Nanobody edits against a Flavobacterium lipocalin family protein

The target, a lipocalin family protein from Flavobacterium sp.: MKNIILLFFSFVLISSCSSTSEEVAVDQSEVGTWRLIEVLTDPGDGSGTFQPVVSSKTVTFETNGTVRCLGNLCNLSITSSPQTTGTYSRNTRSITTSNCNQLQLTYEITADELIINYPFIETCKSKYVRIQ

The starting nanobody, numbered sequentially along its chain: QVQLVESGGGLVQAGGSLRLSCAASGSIGLILWTGWYRQAPGKQRELVATITGRGSTNYADSVKGRFTISRDNAKNTVYLQMNSLKPEDTAVYYCRHVELDDDGVNYYWGQGTQVTVSS

Predicted complex (target, then binder):
Amino acid sequence: MKNIILLFFSFVLISSCSSTSEEVAVDQSEVGTWRLIEVLTDPGDGSGTFQPVVSSKTVTFETNGTVRCLGNLCNLSITSSPQTTGTYSRNTRSITTSNCNQLQLTYEITADELIINYPFIETCKSKYVRIQ
Amino acid sequence: QVQLVESGGGLVQAGGSLRLSCAASGSIGLILWTGWYRQAPGKQRELVATITGRGSTNYADSVKGRFTISRDNAKNTVYLQMNSLKPEDTAVYYCRHVELDDDGVNYYWGQGTQVTVSS
Repeated sequence: MKNIILLFFSFVLISSCSSTSEEVAVDQSEVGTWRLIEVLTDPGDGSGTFQPVVSSKTVTFETNGTVRCLGNLCNLSITSSPQTTGTYSRNTRSITTSNCNQLQLTYEITADELIINYPFIETCKSKYVRIQ
Repeated sequence: QVQLVESGGGLVQAGGSLRLSCAASGSIGLILWTGWYRQAPGKQRELVATITGRGSTNYADSVKGRFTISRDNAKNTVYLQMNSLKPEDTAVYYCRHVELDDDGVNYYWGQGTQVTVSS
């Protein structure tokens, strides 16, 4: 009588442990779609601040290593055309553009913000917010 | 294209005041910021003051409390009010306009206006 009850408890515990159709939390994810919200240009003394823009420009990081941009990935313009592309490396947090002599950008992710750093003589950054 | 015209420079005695103007004309995009820079003889050009498109200001330590940057959006003109001028403020003052358009960030310089502060 006591041994049958223990077997039933073990079976229930196993069922509880298998419960996870939970989506794997994507740890970092640059993966997803991001919309441009701010740009920064520095006046030459490190005092530059992000300034808001109104834009439909997006960057999409795909799991296959592709970056797709509705807009020009190669600069800080705010238009959402043309469509441009590149590839990214999570290990180096870099983007290599396809169109502008393979310009290499770097990026940072903090919470729901993406910052793209441009390798220009004067500091230029763009800030995106996650929309997908 | 944007064209910048600086004006309002001149000779002034120490302790005096001048107001510089930077008028922008042409096809003006989204203004990111406008700045005043200065270059004294034999020195590198240095940032003096900035104003963003939304009106936030920043100043070099050497001019804080004496200089005020402002914008008149209706005239597309940025001003530098310079009070309590010192001989060390003697320089050519340059306006820099920075904007965003379909091609990215664009930088424009004025031709400069001379400020001479006599002791």

Nothing here was measured: the structures are models, and every verdict on binding comes from a predicted score for the interface.

Step 1. Two edits in the binder's CDR3, leucine 100 to isoleucine and aspartate 103 to tyrosine, gave a predicted gain and made the new incumbent. Leu100 had rested against target Val39, Leu76 and Ile78; Ile100 met Val39, Val53 and Ile78. Tyr103 gave up a backbone hydrogen bond to target Asn75 and only grazed Asn75 and Ser77, while binder Asp101 gained a backbone-to-backbone hydrogen bond with Ile78. The loop may have settled better against this hydrophobic patch, but neither edit could be credited alone.

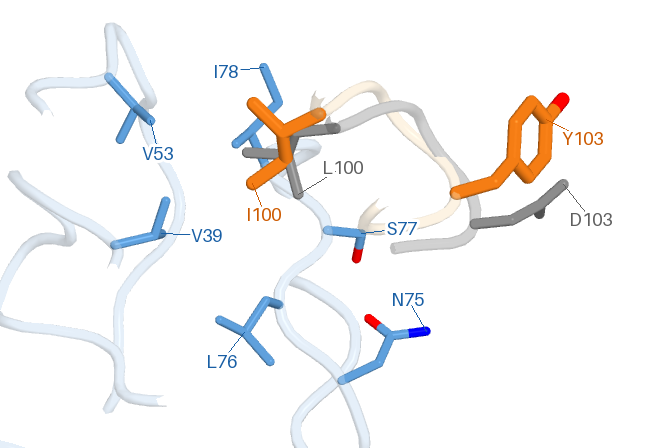
Leucine 100 to isoleucine and aspartate 103 to tyrosine near target Val39, Val53, Asn75 and Ile78, with old side chains gray, new ones orange and target residues blue. Here and below, any dashes link polar atoms that lie close in one sampled model; the text follows the consensus of the predictions, so the two can differ.

Step 2. Changing isoleucine 100 to leucine and glycine 104 to threonine was predicted to diminish binding sharply, and the incumbent stayed. Leu100 kept only target Val53. Where Gly104 had brushed Leu76 and Ser77, Thr104 pressed on Ser77 and hydrogen-bonded to its backbone. Binder Leu32 shifted from target Val39 to Thr41 and Trp33 added packing, but framework Tyr37 lost its hydrogen bond to target Pro43 and Thr52 left Gln51. The new contacts apparently came at the cost of a disturbed fit elsewhere.

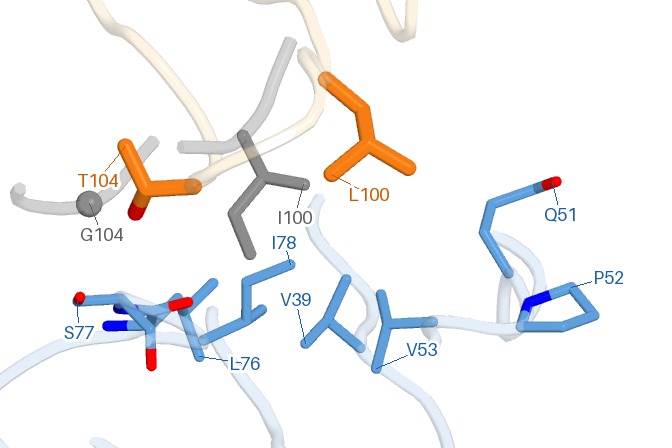
Isoleucine 100 to leucine and glycine 104 to threonine, with target Val39, Val53, Ser77 and Ile78.

Step 3. Aspartate 102 to threonine, in CDR3, was far inferior by the score and was dropped. Both side chains lay against target Thr79, so the contacts did not explain the loss.

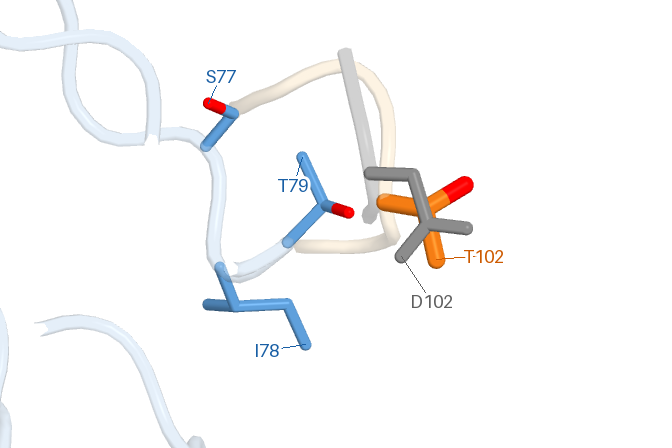
Aspartate 102 to threonine beside target Ser77, Ile78 and Thr79.

Step 4. Arginine 54 to glycine, in CDR2, was expected to enhance affinity and joined the incumbent. Arg54 had leaned on target Pro52, whereas Gly54 made no lasting contact. That packing was evidently dispensable. Glycine may have eased the loop's turn or spared the cost of ordering a long side chain.

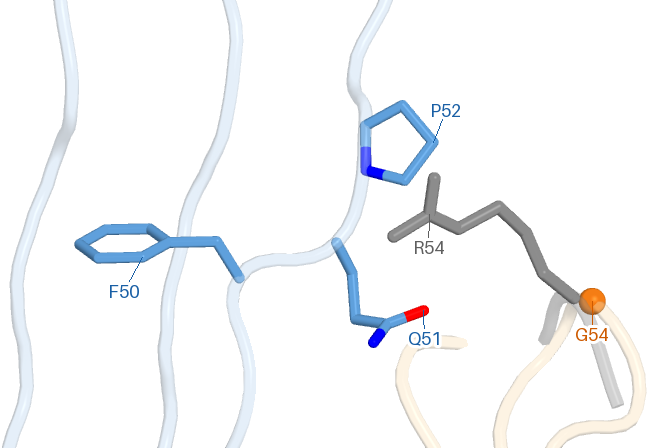
Arginine 54 to glycine near target Phe50, Gln51 and Pro52.

Step 5. Glycine 104 to leucine brought a large predicted loss and was discarded. Gly104 had only skimmed target Leu76 and Ser77, yet with leucine the model could not place the binder reliably. Together with step 2, this suggested that CDR3 had little room here or needed a backbone shape that glycine adopts easily.

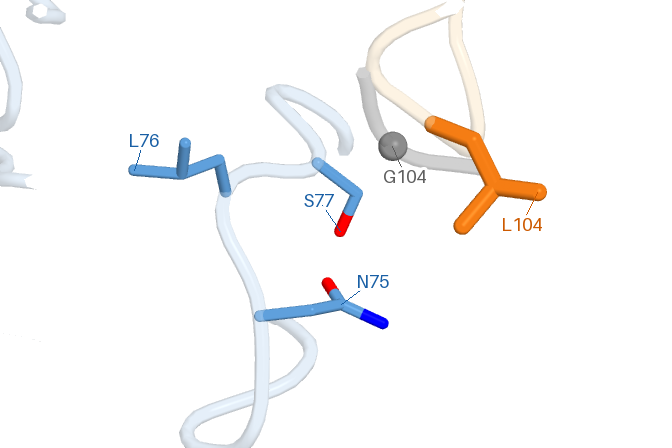
Glycine 104 to leucine beside target Asn75, Leu76 and Ser77.

Step 6. With valine 105 to serine, the design was far inferior by the score, leaving the incumbent in place. Val105 had sat against target Thr41 and Leu76, but the smaller, polar serine hardly reached Thr41. Binder Ile100 also lost target Val53, and Asp101 lost its backbone bond to Ile78. Valine's nonpolar branch probably helped seat the whole CDR3 loop.

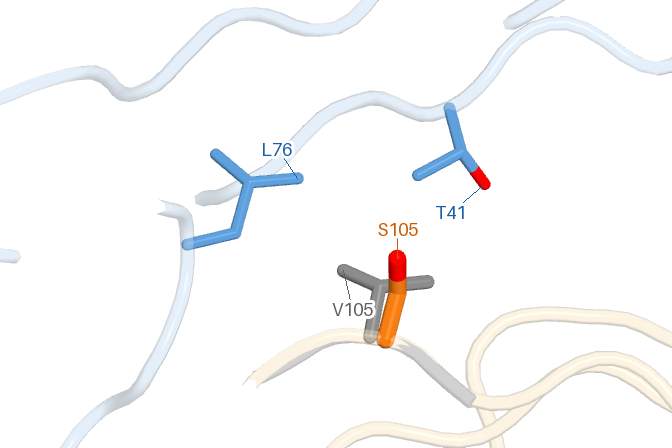
Valine 105 to serine, with target Thr41 and Leu76.

Step 7. Arginine 96 to tyrosine and valine 98 to arginine, made together in CDR3, were expected to reduce affinity greatly and were not kept. Arg96 had formed a salt bridge with target Glu122, and Val98 had lightly touched Thr41. The variant had no dependable binding pose. Losing the charge pair was a plausible cause, though crowding by either new side chain could have contributed.

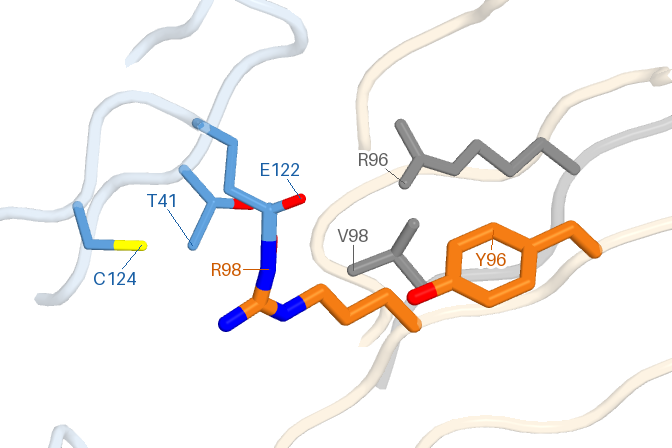
Arginine 96 to tyrosine and valine 98 to arginine near target Thr41, Glu122 and Cys124.

Step 8. Leucine 30 to isoleucine, in CDR1, left predicted binding essentially unchanged, so the incumbent stood. Leu30 had packed against target Val53; Ile30 made only glancing contact with Pro52, Val54 and Ile78, and binder Val105 slipped off Leu76. The position seemed to accept either hydrophobic shape.

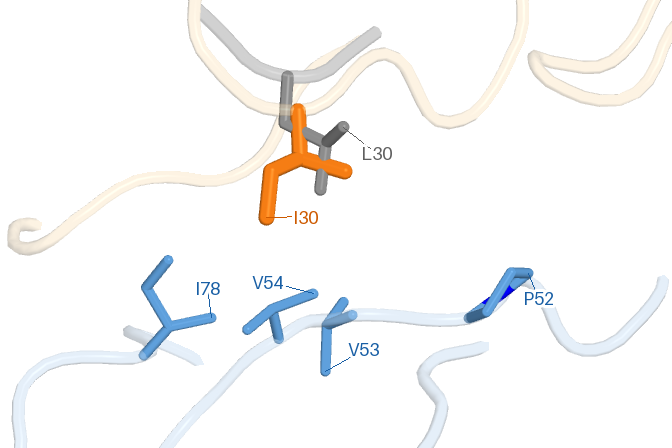
Leucine 30 to isoleucine among target Pro52, Val53, Val54 and Ile78.

Step 9. Asparagine 58 to aspartate, in CDR2, was predicted to diminish binding severely and was set aside. Asn58 had been in faint contact with target Asp45 and Ser47, and the variant could not be positioned with confidence. Since the two side chains are almost the same size, the likely causes were repulsion from Asp45 and the loss of the amide's hydrogen-bond donor.

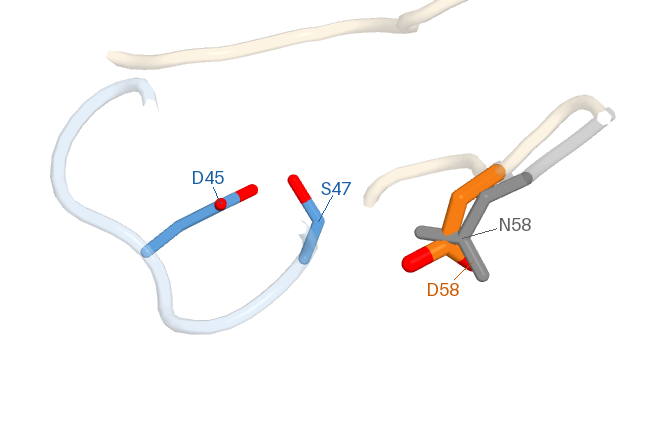
Asparagine 58 to aspartate beside target Asp45 and Ser47.

Step 10. Tyrosine 107 to asparagine, in CDR3, was predicted to boost binding, and this variant became the incumbent. Tyr107 had grazed target Thr41, Glu122 and Cys124, while Asn107 stayed clear of the target. No new contact accounted for the gain. Removing the ring may have relieved crowding around Glu122, the partner of binder Arg96.

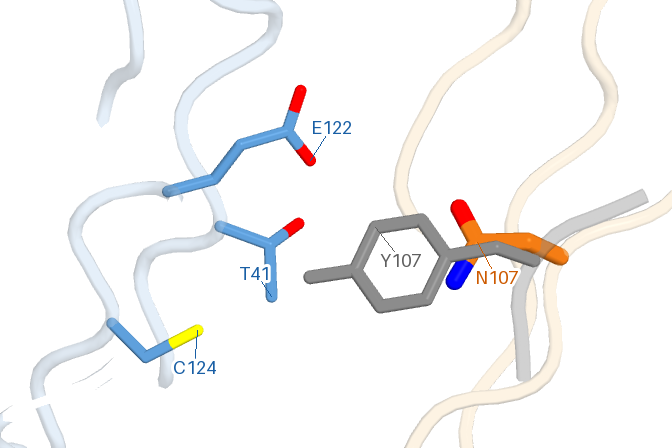
Tyrosine 107 to asparagine near target Thr41, Glu122 and Cys124.

Step 11. A large predicted loss followed leucine 32 to valine in CDR1 with arginine 96 to serine, and the incumbent was retained. Leu32 had rested on target Val39 and Arg96 had paired with Glu122; the variant yielded no trustworthy pose. Valine has a shorter reach and serine has no charge, so either edit could have been responsible.

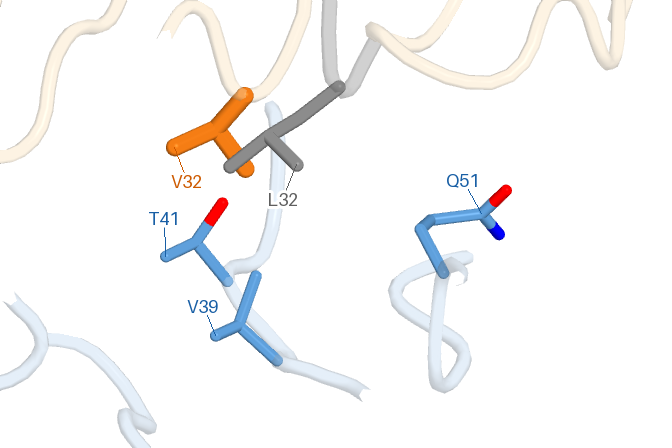
Leucine 32 to valine, one of this step's two edits, with target Val39, Thr41 and Gln51.

Step 12. Leucine 32 to asparagine, on its own, was far inferior by the score and went no further. It put a polar amide where leucine had covered target Val39, and the model found no convincing placement. As asparagine is close to leucine in size, the result pointed to a need for nonpolar surface here.

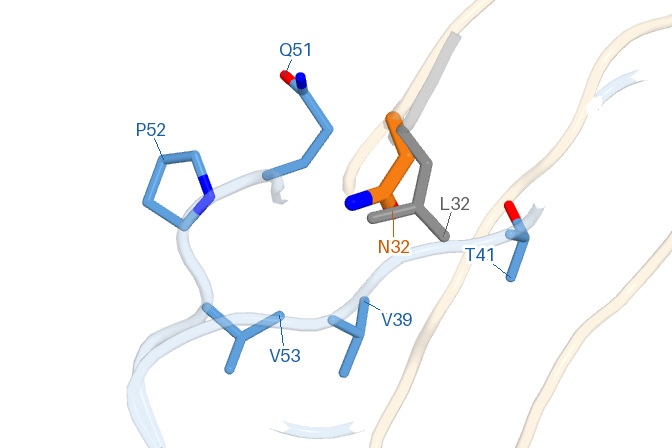
Leucine 32 to asparagine, with the variant laid onto the earlier design's pose, near target Val39, Thr41 and Val53.

Step 13. Isoleucine 100 to valine was about level by the score, and the incumbent kept isoleucine. Ile100 now spanned target Val39, Val53, Leu76 and Ile78, while the shorter valine reached only Ile78. Binder Tyr103 gained a backbone hydrogen bond to target Asn75, which may have offset the lost packing.

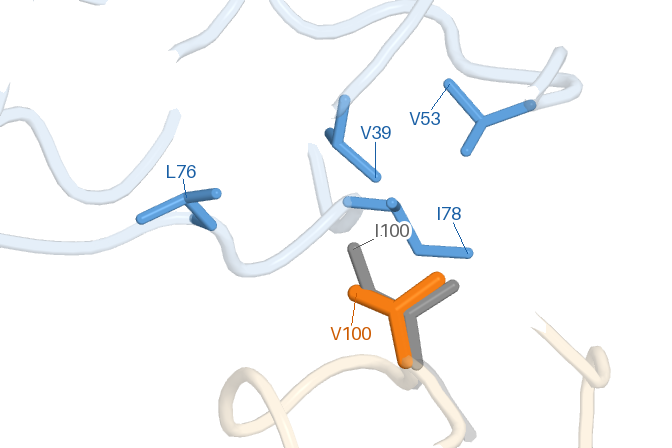
Isoleucine 100 to valine among target Val39, Val53, Leu76 and Ile78.

Step 14. Threonine 34 to tyrosine in CDR1, combined with isoleucine 100 to phenylalanine, was expected to reduce affinity steeply and was not carried forward. Thr34 had made no consistent target contact, and Ile100 had occupied the hydrophobic patch. No reliable pose emerged. Phenylalanine may have overfilled the patch, or tyrosine may have crowded the binder's own loops.

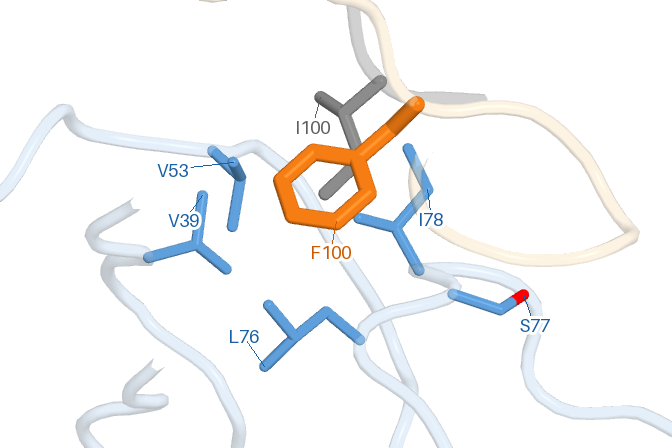
Isoleucine 100 to phenylalanine, one of this step's two edits, with target Val39, Val53, Leu76 and Ile78.

Step 15. Aspartate 102 to histidine gave a predicted loss, milder than with threonine, and the incumbent held. Histidine still lay against target Thr79, so again the contacts offered no explanation. Both replacements removed a negative charge, hinting that the carboxylate mattered, perhaps for the loop's shape.

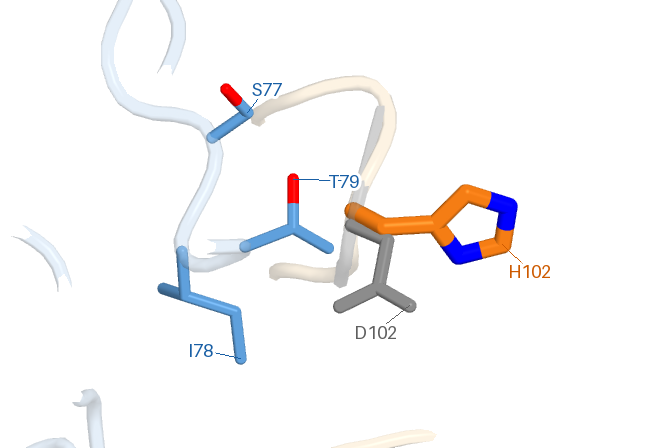
Aspartate 102 to histidine beside target Ser77, Ile78 and Thr79.

Step 16. Leucine 32 to phenylalanine with glycine 104 to proline proved far inferior by the score, and neither edit was kept. Phe32 retained target Val39 and added Gln51, while Pro104 brushed Asn75 instead of Ser77. Binder Leu30 and Ile100 both lost target Val53, and Asp101 exchanged its backbone bond to Ile78 for one to Ser77. A rigid proline could have reshaped CDR3, consistent with the other results at 104, but the larger ring at 32 may have shared the blame.

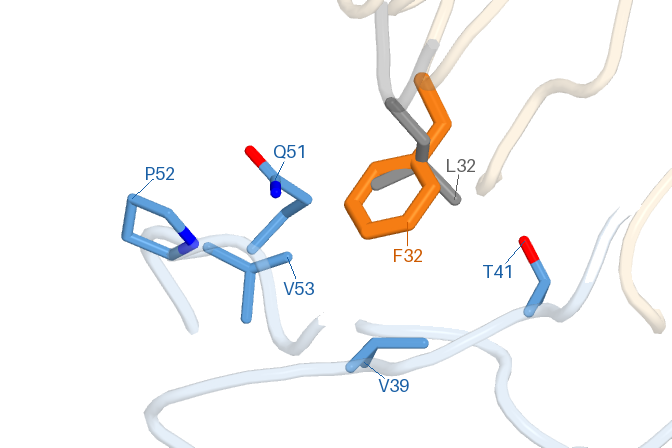
Leucine 32 to phenylalanine, one of this step's two edits, near target Val39, Gln51 and Val53.

The best design was the incumbent from step 10, carrying Gly54, Ile100, Tyr103 and Asn107. It was far superior to the start by the score, and its interface was predicted with confidence.

Its sequence: QVQLVESGGGLVQAGGSLRLSCAASGSIGLILWTGWYRQAPGKQRELVATITGGGSTNYADSVKGRFTISRDNAKNTVYLQMNSLKPEDTAVYYCRHVEIDDYGVNNYWGQGTQVTVSS

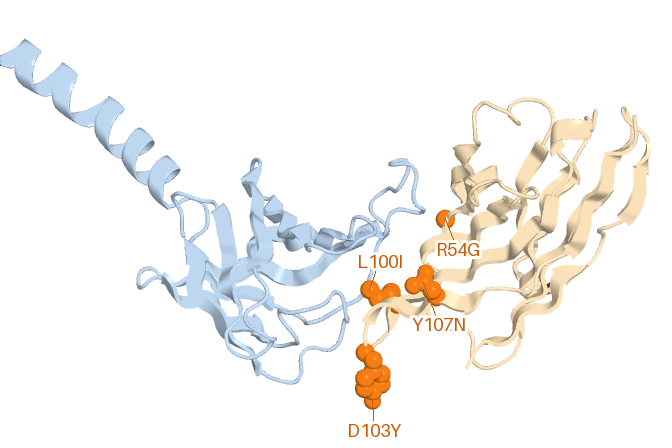
The final complex, with the target pale blue, the binder pale orange and the side chains that differ from the start as orange spheres.

The predictions favor a binder that covers target Val39, Val53, Leu76 and Ile78 with medium-sized aliphatic side chains: leucine at 32, valine at 105, leucine or isoleucine at 30, and isoleucine or valine at 100. They also favor glycine at 104 and aspartate at 102, in a CDR3 that lets Asp101 pair its backbone with target Ile78.

On the polar side, the favored design has Arg96 opposite target Glu122 and a neutral Asn58 hydrogen-bonded to target Ser47. Arg96 was replaced only alongside other edits, so its importance is an inference. Binder Trp33 hydrogen-bonds to target Thr41, Tyr37 to the backbone of Pro43, and Trp33, Leu47 and Thr50 pack around that proline; these four binder residues were never edited.

Positions 54 and 107 scored better with smaller residues that stayed off the target. The predictions argue against polar residues at 32 or 105, a negative charge at 58, replacing Gly104 or Asp102, and adding contacts at the expense of how CDR3 sits on the hydrophobic patch.